Variants of an antibody Fv against phosphoribosylglycinamide formyltransferase

Target, phosphoribosylglycinamide formyltransferase from the Terrabacteria group: MAHPQMFDDDDPLLERVRAIALALPGAQEKISHGRPAFFTTRVHCYYGGSVRTDGHWHAHDRAVVLHLPTAETAALLEEARCFVPAYLGPSGWIGVDLDERTDAQELAELIEESYRTVAPTRLVAQLDDTAR

Starting Fv, with VH and VL each numbered sequentially: VH: EVQLVQSGAEVKKPGSSVKVSCKASGGTFLDGTYSWVRQAPGQGLEWMGVIALAFGYTNYAQKFQGRVTITADESTSTAYMELSSLRSEDTAVYYCARGDVFSASDVLDYWGQGTLVTVSS VL: NFMLTQPHSVSESPGKTVTISCTRSSGDIGKYFVQWYQQRPGSAPTTVIYEGNKRPSGVPDRFSGSIDSSSNSASLTISGLKTEDEADYYCQSVDSSGTYTVFGGGTKLTVL

The two are predicted to dock like this:
């Protein structure tokens, strides 16, 4: 039996994430292991993540999972909305829970910073040209 | 660079089970997905299933659902495939293959050397 | 689910060009990445094309891949054929959920 989808395609928070993540140069969406993934050659944002506590998996289905610089992840991990995705923490990934009060500009800045971390230099340069 | 080394060939009787191991080295084990693909003599590649520990995820091809179990042990960097209720048509070379959880591609970049499992009475 | 259909065999002379097709039975082939693997007798498969048209490091540029949305197919093209290209070739893609992997039936390339 195929593994079920771990997201609601009509989720308004997913639509906010799509609007931000797909606007970045060359960005595309696919399903990766049951969750939306936004990518160029590498993934810069997952929608949803999981933690493992006491041998059990706990889903954070309304979250972004991002690859951010170490200094930023250290500061963010002090916040209650942030979590270390199972097995991805040593690789520099951090999860941020979302709700209806999530600041749209902050979300956009976090996703863009993850993009700048993992996307090809040529595409990041296109983004810099637009920001001038 | 990742390398995948599989356990040795096995000869099994019908109705028994086989468990094949796949030890990964040269990379971060949890950054990988581990698929099992078999190939019967003179036949094509047949996907059996996948495990991705980083996502808490397993999936099996419908044909093998109920007979196959794919597991992984991060402490030893080893993936396993167990196939039960063996029949003569399960005689095949069994490959493990690795994908990358961070890549957008569904490509299997690294393959083990294969394990011949012969099922005969 | 879906199937990927390849010709059973193709053959061509050294120095010539061959194209191996891979037709997807359902879903738009352009929405899913297609990989191509080469397998020589007694060996594990190796990647020659990924993401439809990209080559891994070390794969000669005479190997190319393409997608044709009108026929819902992928193609592996090998130009300047060499005897060392004689192998089985498999295409691979995923289903609409992104969770289920399918290989084509394989194509035996003979270089005459």
């Amino acid at each position: 039996m195929a593994h079920p989808q771990m997201f609601d395609d009509d989720d308004p928070l997913l639509e906010r994430v799509r609007a931000i993540a797909l606007a970045l140069p060359g960005a595309q969406e696919k399903i990766s292991h049951g969750r939306p993934a936004f990518f160029t050659t590498r993934v810069h944002c997952y929608y949803g993540g999981s933690v493992r506590t006491d041998g059990h998996w706990h889903a954070h289905d309304r979250a972004v999972v991002l690859h951010l610089p170490t200094a930023e992840t250290a500061a963010l991990l002090e916040e209650a909305r942030c979590f270390v995705p199972a097995y991805l923490g040593p690789s520099g990934w951090i999860g941020v829970d979302l709700d209806e009060r999530t600041d749209a500009q902050e979300l956009a800045e976090l996703i863009e910073e993850s993009y700048r971390t993992v996307a090809p230099t040529r595409l990041v340069a296109q983004l810099d040209d637009t920001a001038r | 660079e990742v390398q995948l080394v599989q356990s040795g060939a096995e000869v099994k009787k019908p109705g028994s089970s086989v468990k094949v191991s796949c030890k990964a080295s040269g990379g971060t084990f949890l950054d990988g997905t581990y698929s099992w693909v078999r190939q019967a003599p003179g036949q094509g590649l047949e996907w059996m299933g996948v495990i991705a520990l980083a996502f808490g995820y397993t999936n099996y091809a419908q044909k093998f659902q109920g007979r196959v179990t794919i597991t992984a042990d991060e402490s030893t960097s080893t993936a396993y495939m167990e196939l039960s209720s063996l029949r003569s048509e399960d005689t095949a070379v069994y490959y493990c293959a690795r994908g990358d959880v961070f890549s957008a591609s569904d490509v299997l970049d690294y393959w083990g050397q294969g394990t011949l499992v012969t099922v005969s009475s | 689910n879906f199937m990927l259909t390849q010709p059973h065999s193709v053959s061509e002379s050294p120095g010539k060009t061959v194209t191996i097709s891979c037709t997807r039975s359902s879903g738009d082939i352009g929405k899913y990445f297609v990989q191509w693997y080469q397998q020589r007798p007694g060996s594990a498969p190796t990647t020659v094309i990924y993401e439809g048209n990209k080559r891994p490091s070390g794969v000669p540029d005479r190997f190319s891949g393409s997608i044709d949305s009108s026929s819902n197919s992928a193609s592996l093209t090998i130009s300047g054929l060499k005897t060392e290209d004689e192998a089985d070739y498999y295409c691979q893609s995923v289903d609409s959920s992104g969770t289920y992997t399918v290989f084509g039936g394989g194509t035996k390339l003979t270089v005459l």

All structures and binding outcomes were predicted by computation, not measured.

(1) In the VH A104→Y variant, predicted binding was far weaker than in the starting design, which remained the baseline. This CDR-H3 alanine had rested against target F39, with backbone hydrogen bonds to target K30 and T41. The variant could not be placed reliably, perhaps because so closely held a backbone left no room for a ring.

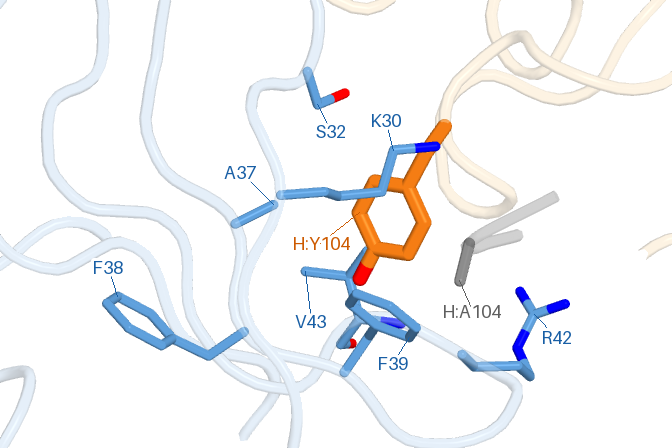
VH A104→Y is overlaid on the earlier pose, with the old side chain gray, the new one orange and target residues, including K30, F39 and R42, blue. In every panel, a dashed line is a polar contact in that particular model; the text counts only contacts that most of the models share.

(2) VH F102→L was modelled next, and it appeared to impair binding severely. The phenylalanine had sat among target L88, S91 and W93 while its backbone paired with that of target V43. No dependable complex emerged with leucine, suggesting that this site needed a broad, flat ring as well as hydrophobicity.

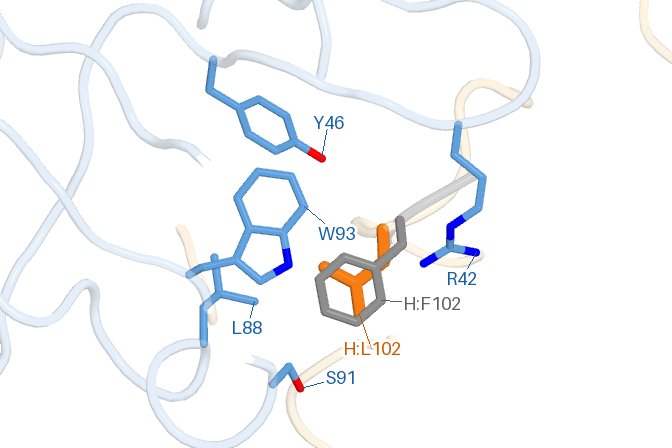
VH F102→L is shown with target Y46, L88, S91 and W93.

(3) Once VH L30→S + VH N59→Y were in the sequence, predicted affinity was higher, and this variant became the baseline. In CDR-H1, serine kept the leucine's contact with target Y87 and added a hydrogen bond to its backbone. In CDR-H2, the asparagine had touched target A2, whereas tyrosine lay against target H3, taking over from VH Y57. VL F33 also gained contact with target K30. Either the hydrogen bond or the new ring could have helped.

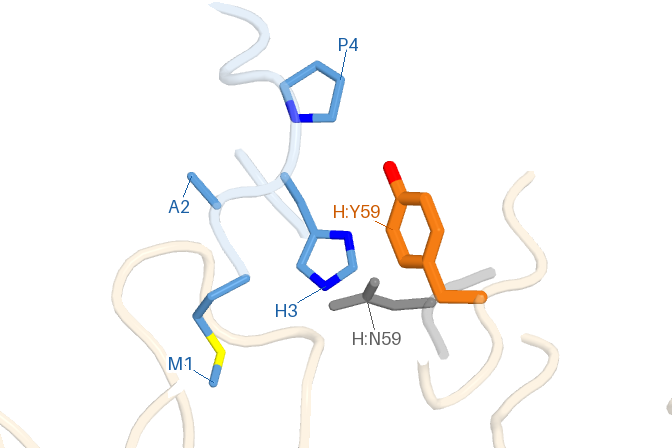
VH N59→Y is shown beside target M1, A2, H3 and P4.

(4) Here VH F55→Y + VH F102→Y sharply lowered predicted binding. VH F55, in CDR-H2, had lain against target H33 and Y46, and VH F102 against target L88, S91 and W93. The variant's placement was uncertain. Each change added only a hydroxyl, which can be costly to bury without a partner, but either could have been responsible.

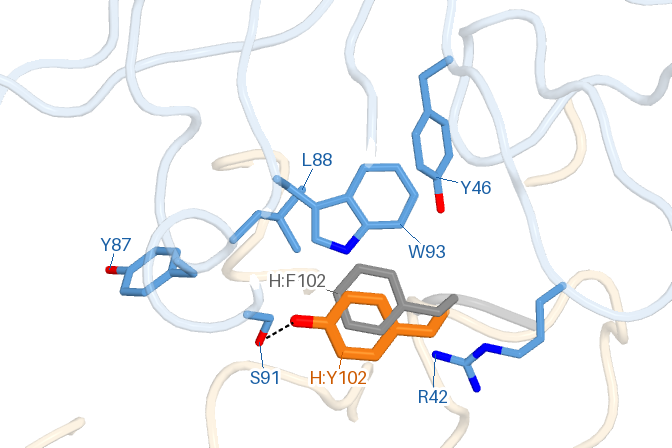
VH F102→Y is shown among target Y46, Y87, L88 and W93.

(5) In the VH F29→I + VH A104→P variant, the modelled association was far weaker than in the baseline. VH F29, in CDR-H1, had made no consistent contact, whereas VH A104 had touched target F39 and bonded through its backbone to target K30. No trustworthy structure resulted. Proline, which is rigid and lacks an amide hydrogen, may have distorted CDR-H3, although isoleucine could also have unsettled CDR-H1.

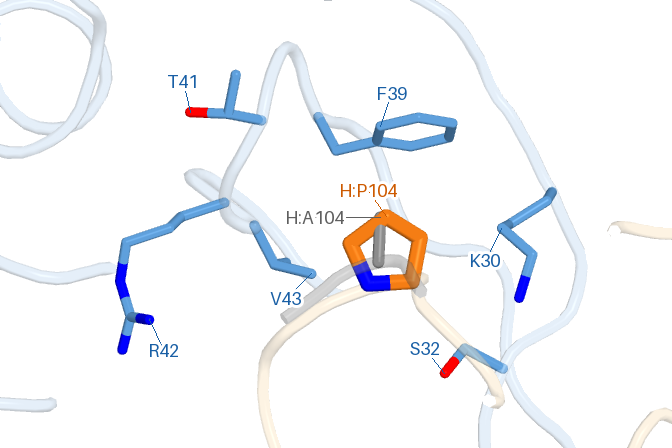
VH A104→P is superimposed on the earlier pose near target K30, F39 and T41.

(6) The model of VH S103→Y + VL D95→T indicated greatly impaired binding. The CDR-H3 serine had only grazed target T41, R42 and V43. Tyrosine pressed against the first two, but the salt bridge from VH D100 to target R42 disappeared, as did the contact of VH F102 with target L88. In CDR-L3, threonine lost the aspartate's faint contact with target H3. The added ring may have displaced more valuable interactions than it supplied.

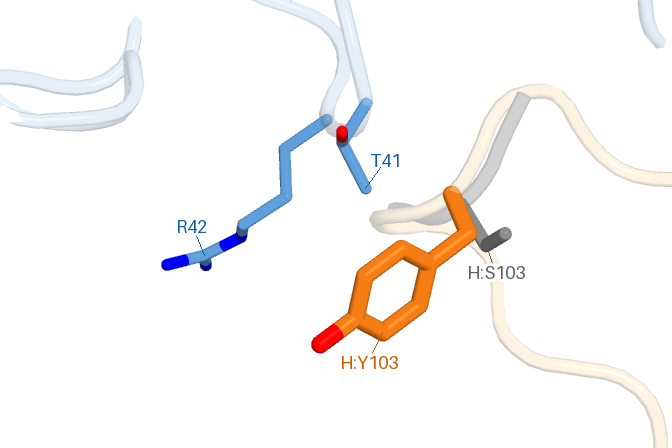
VH S103→Y is shown with target T41 and R42.

(7) With VH A54→Y + VH A104→E in place, expected affinity was much lower. The alanines had fitted against target L88 and F39, respectively, and the variant had no reliable binding geometry. Crowding at either site was plausible, and this was consistent with the poor result of every replacement tried for VH A104.

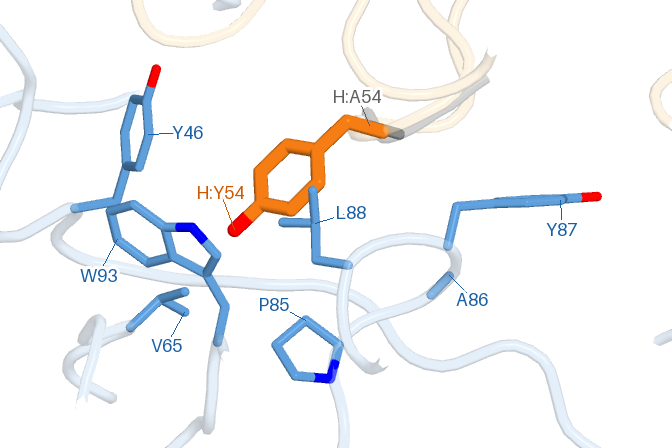
VH A54→Y is laid onto the earlier pose near target Y87, L88 and W93.

(8) Here VH Y57→T + VL S97→K lowered computed binding steeply. The CDR-H2 tyrosine had both lain against and hydrogen-bonded to target H33, whereas threonine touched target M6. In CDR-L3, lysine kept the serine's backbone bond to target G34 but contacted target Q5 instead of H3. VL G98 gained a backbone bond to target H33, and VL F33 lost contact with target K30. Losing the ring beside the histidine was one possible cause.

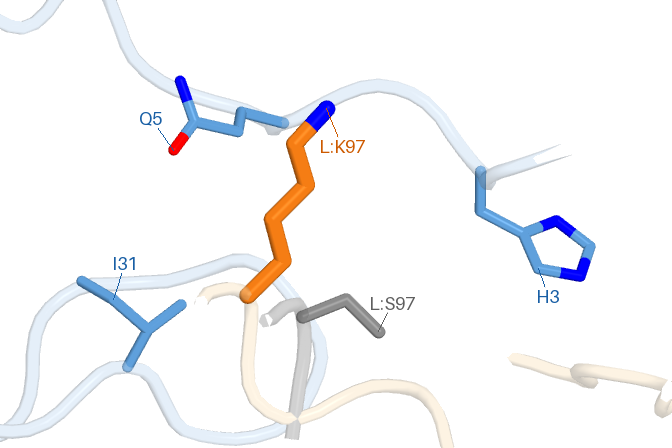
VL S97→K is shown with target H3, Q5 and I31.

(9) In the VH F102→Y + VL G98→L variant, predicted binding fell far below the baseline. No convincing complex was obtained. A hydroxyl again may have been ill suited to the site formed by target L88 and W93. Alternatively, CDR-L3 may have needed a small, flexible glycine where it skimmed target I31 and H33.

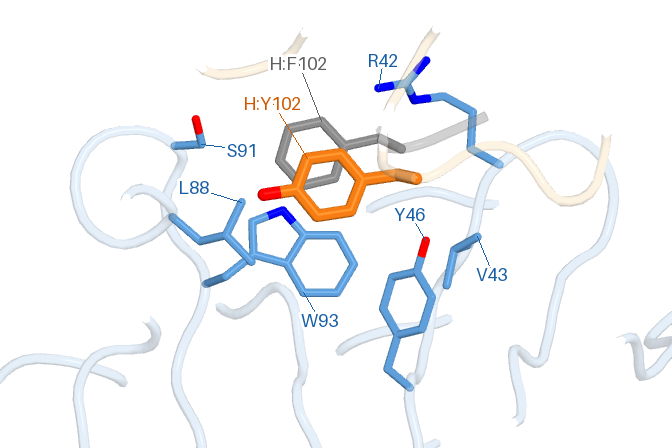
VH F102→Y is overlaid on the earlier pose among target V43, Y46, L88 and W93.

(10) Modelled alone, VL T99→P appeared to impair binding greatly. Proline preserved the threonine's contact with target H33, but the backbone bond between VL S97 and target G34 was lost, along with the contact of VH F102 with target S91. Proline probably bent CDR-L3 away from the shape needed for backbone pairing.

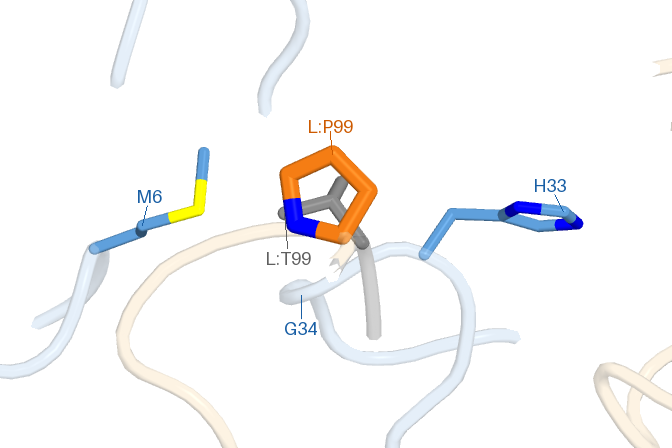
VL T99→P is shown near target M6, H33 and G34, with the old binder laid onto the new pose.

(11) Once VL D95→P + VL S96→D were introduced, predicted affinity was lower. Proline lost a marginal contact with target H3, and the new aspartate, like the serine, only brushed target I31. Although VH A104 gained contact with target T41, VL F33 left target K30, and the hydrogen bonds from VH Y57 to target H33 and VL S97 to target G34 disappeared. The harm therefore seemed indirect, perhaps arising through loop shape.

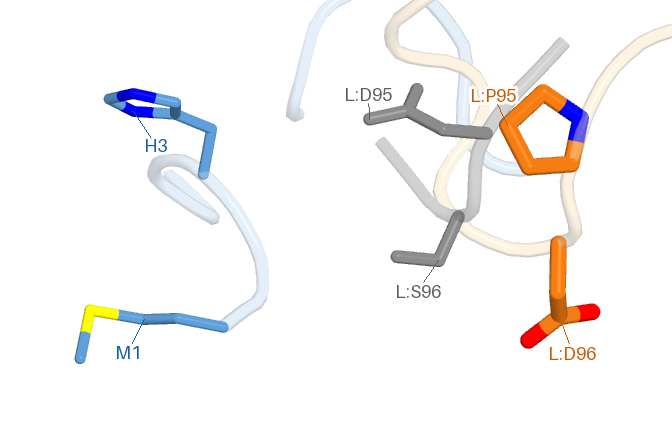
VL D95→P + VL S96→D are shown with target M1 and H3.

(12) Here VH Y59→N + VL Y100→N greatly reduced predicted binding. Both tyrosines had rested on target H3; afterwards the VH asparagine scarcely reached target M1, and the VL asparagine had no regular partner. The interactions of VH Y57, VL F33 and VL S97 lost in the preceding trial were lost again. New contacts from VH A52, Y57 and A104 apparently could not compensate, suggesting that at least one of the removed rings mattered.

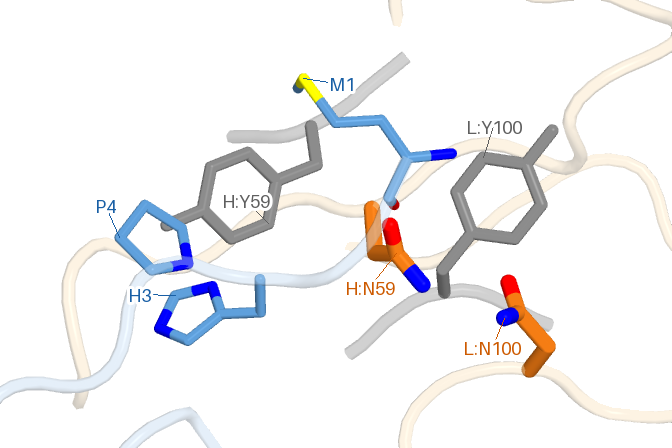
VH Y59→N + VL Y100→N are shown beside target M1, H3 and P4.

(13) In the VH D106→S variant, computed binding was far weaker than in the baseline. This CDR-H3 aspartate had formed a salt bridge with target K30, which a short, neutral serine could not reproduce. The binder's position became uncertain after this single change, implying that the charge pair was an important anchor.

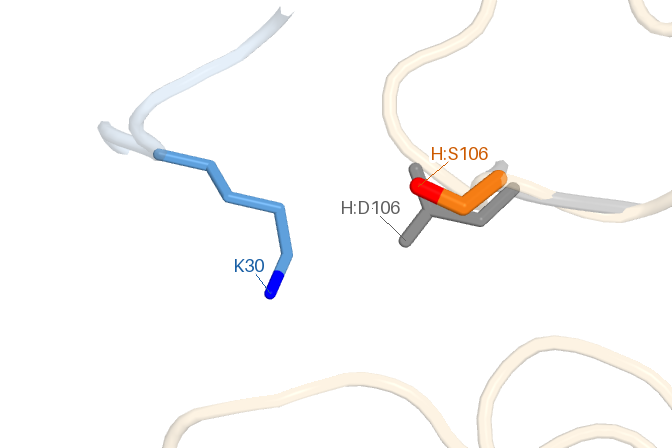
VH D106→S is shown with target K30.

(14) When VH Y57→E + VH V101→S were modelled, binding appeared severely impaired. The tyrosine had engaged target H33, and the CDR-H3 valine had hydrogen-bonded through its backbone to target Y46. No credible arrangement was found for the variant. Serine could in principle have kept that bond, so lost nonpolar surface at either position, or the new charge, seemed likelier causes.

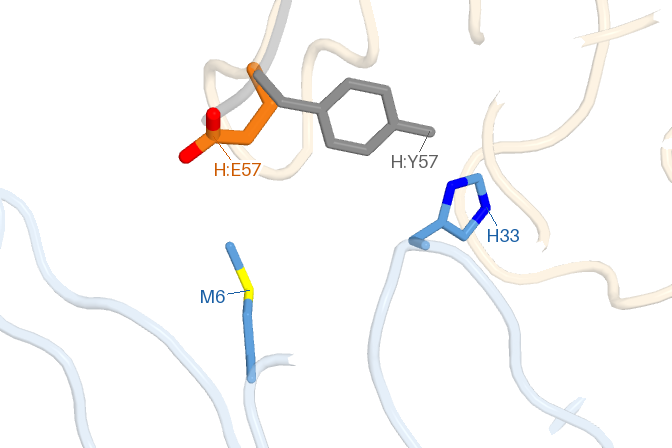
VH Y57→E is superimposed on the earlier pose beside target M6 and H33.

(15) With VH S30→G + VH D31→E in the sequence, predicted affinity was higher, and both changes entered the baseline. Glycine gave up the serine's hydrogen bond and most of its contact with target Y87. Glutamate kept the aspartate's hydrogen bond to target S91 and, being one carbon longer, also formed a salt bridge with target R42. VH F102 exchanged contact with target S91 for packing against V43 and Y46. The salt bridge was a plausible source of the gain, though the changes were not tested separately.

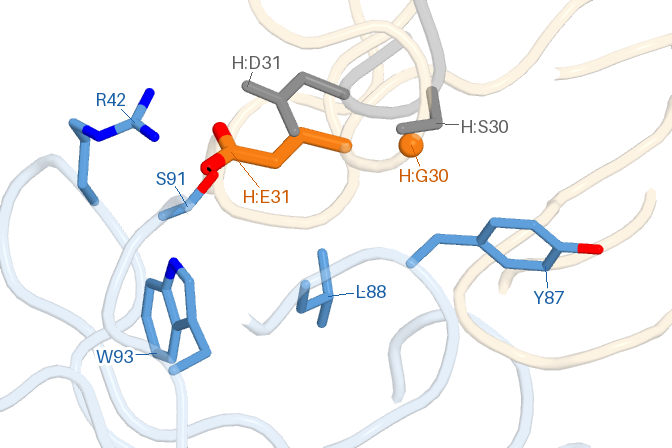
VH S30→G + VH D31→E are shown with target R42, Y87, S91 and W93.

(16) Here VH V101→L raised predicted binding and was carried into the baseline. Leucine retained the valine's contact with target H33 and backbone bond to target Y46, and additionally packed against that tyrosine. Its longer side chain probably filled spare space. In CDR-H2, VH A52 met target H33, the VH F55 backbone bonded to target S50, and VH Y57 reached target M6 while losing its hydrogen bond to target H33.

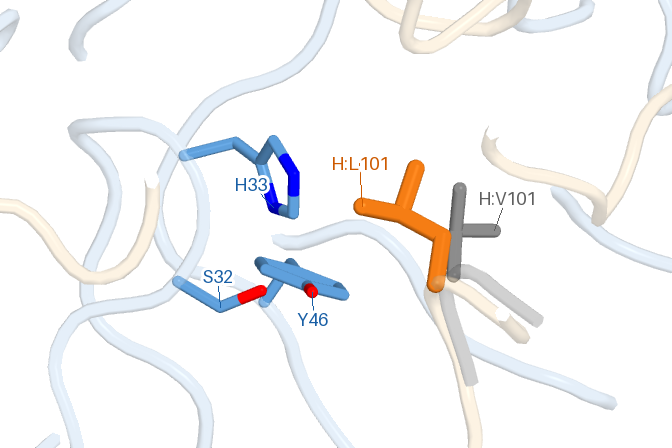
VH V101→L is shown with target S32, H33 and Y46.

(17) In the VH T33→S + VL T99→G variant, predicted binding was about as strong as in the baseline, which was retained. Both threonines, in CDR-H1 and CDR-L3, had leaned on target H33, and their smaller replacements only grazed it. These contacts thus seemed dispensable, supporting a backbone explanation for the effect of proline at VL 99.

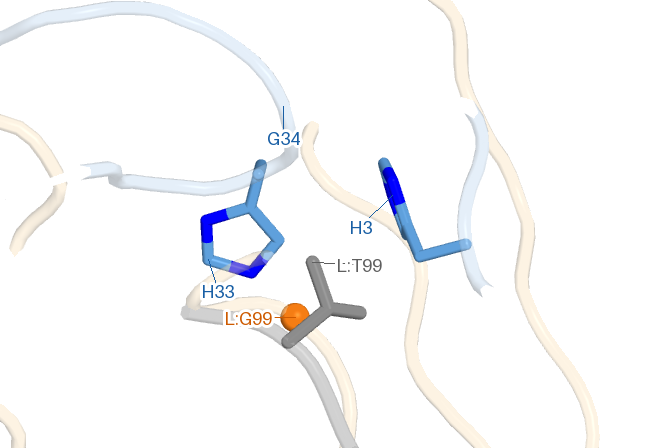
VL T99→G is shown near target H3, H33 and G34.

The best design came from trial 16. It differed from the start by VH L30→G + VH D31→E + VH N59→Y + VH V101→L and was predicted to bind far better, with a confidently modelled interface.

Its sequence was: VH: EVQLVQSGAEVKKPGSSVKVSCKASGGTFGEGTYSWVRQAPGQGLEWMGVIALAFGYTYYAQKFQGRVTITADESTSTAYMELSSLRSEDTAVYYCARGDLFSASDVLDYWGQGTLVTVSS VL: NFMLTQPHSVSESPGKTVTISCTRSSGDIGKYFVQWYQQRPGSAPTTVIYEGNKRPSGVPDRFSGSIDSSSNSASLTISGLKTEDEADYYCQSVDSSGTYTVFGGGTKLTVL

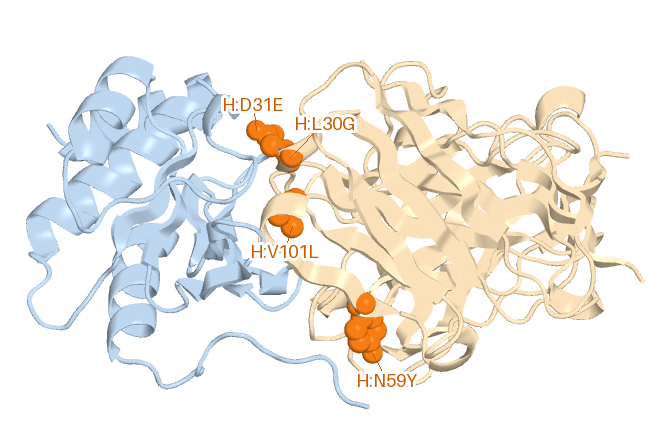
The final complex is shown with the target pale blue, the binder pale orange and side chains that differ from the start as orange spheres.

Overall, the predictions favored an interface anchored by CDR-H3: phenylalanine at VH 102 against target L88 and W93, leucine at VH 101 against target H33 and Y46, a small alanine at VH 104 beside target F39, and aspartate at VH 106 opposite target K30. Evidence from paired changes, which was less direct, favored acidic residues at VH 31 and 100 near target R42, and aromatic rings at VH 55, 57 and 59 around target H33 and H3. The predictions disfavored removing these rings or charges, adding a hydroxyl at VH 102, introducing bulk at VH 54, 103 or 104, and placing proline in CDR-L3, where the backbone paired with target G34.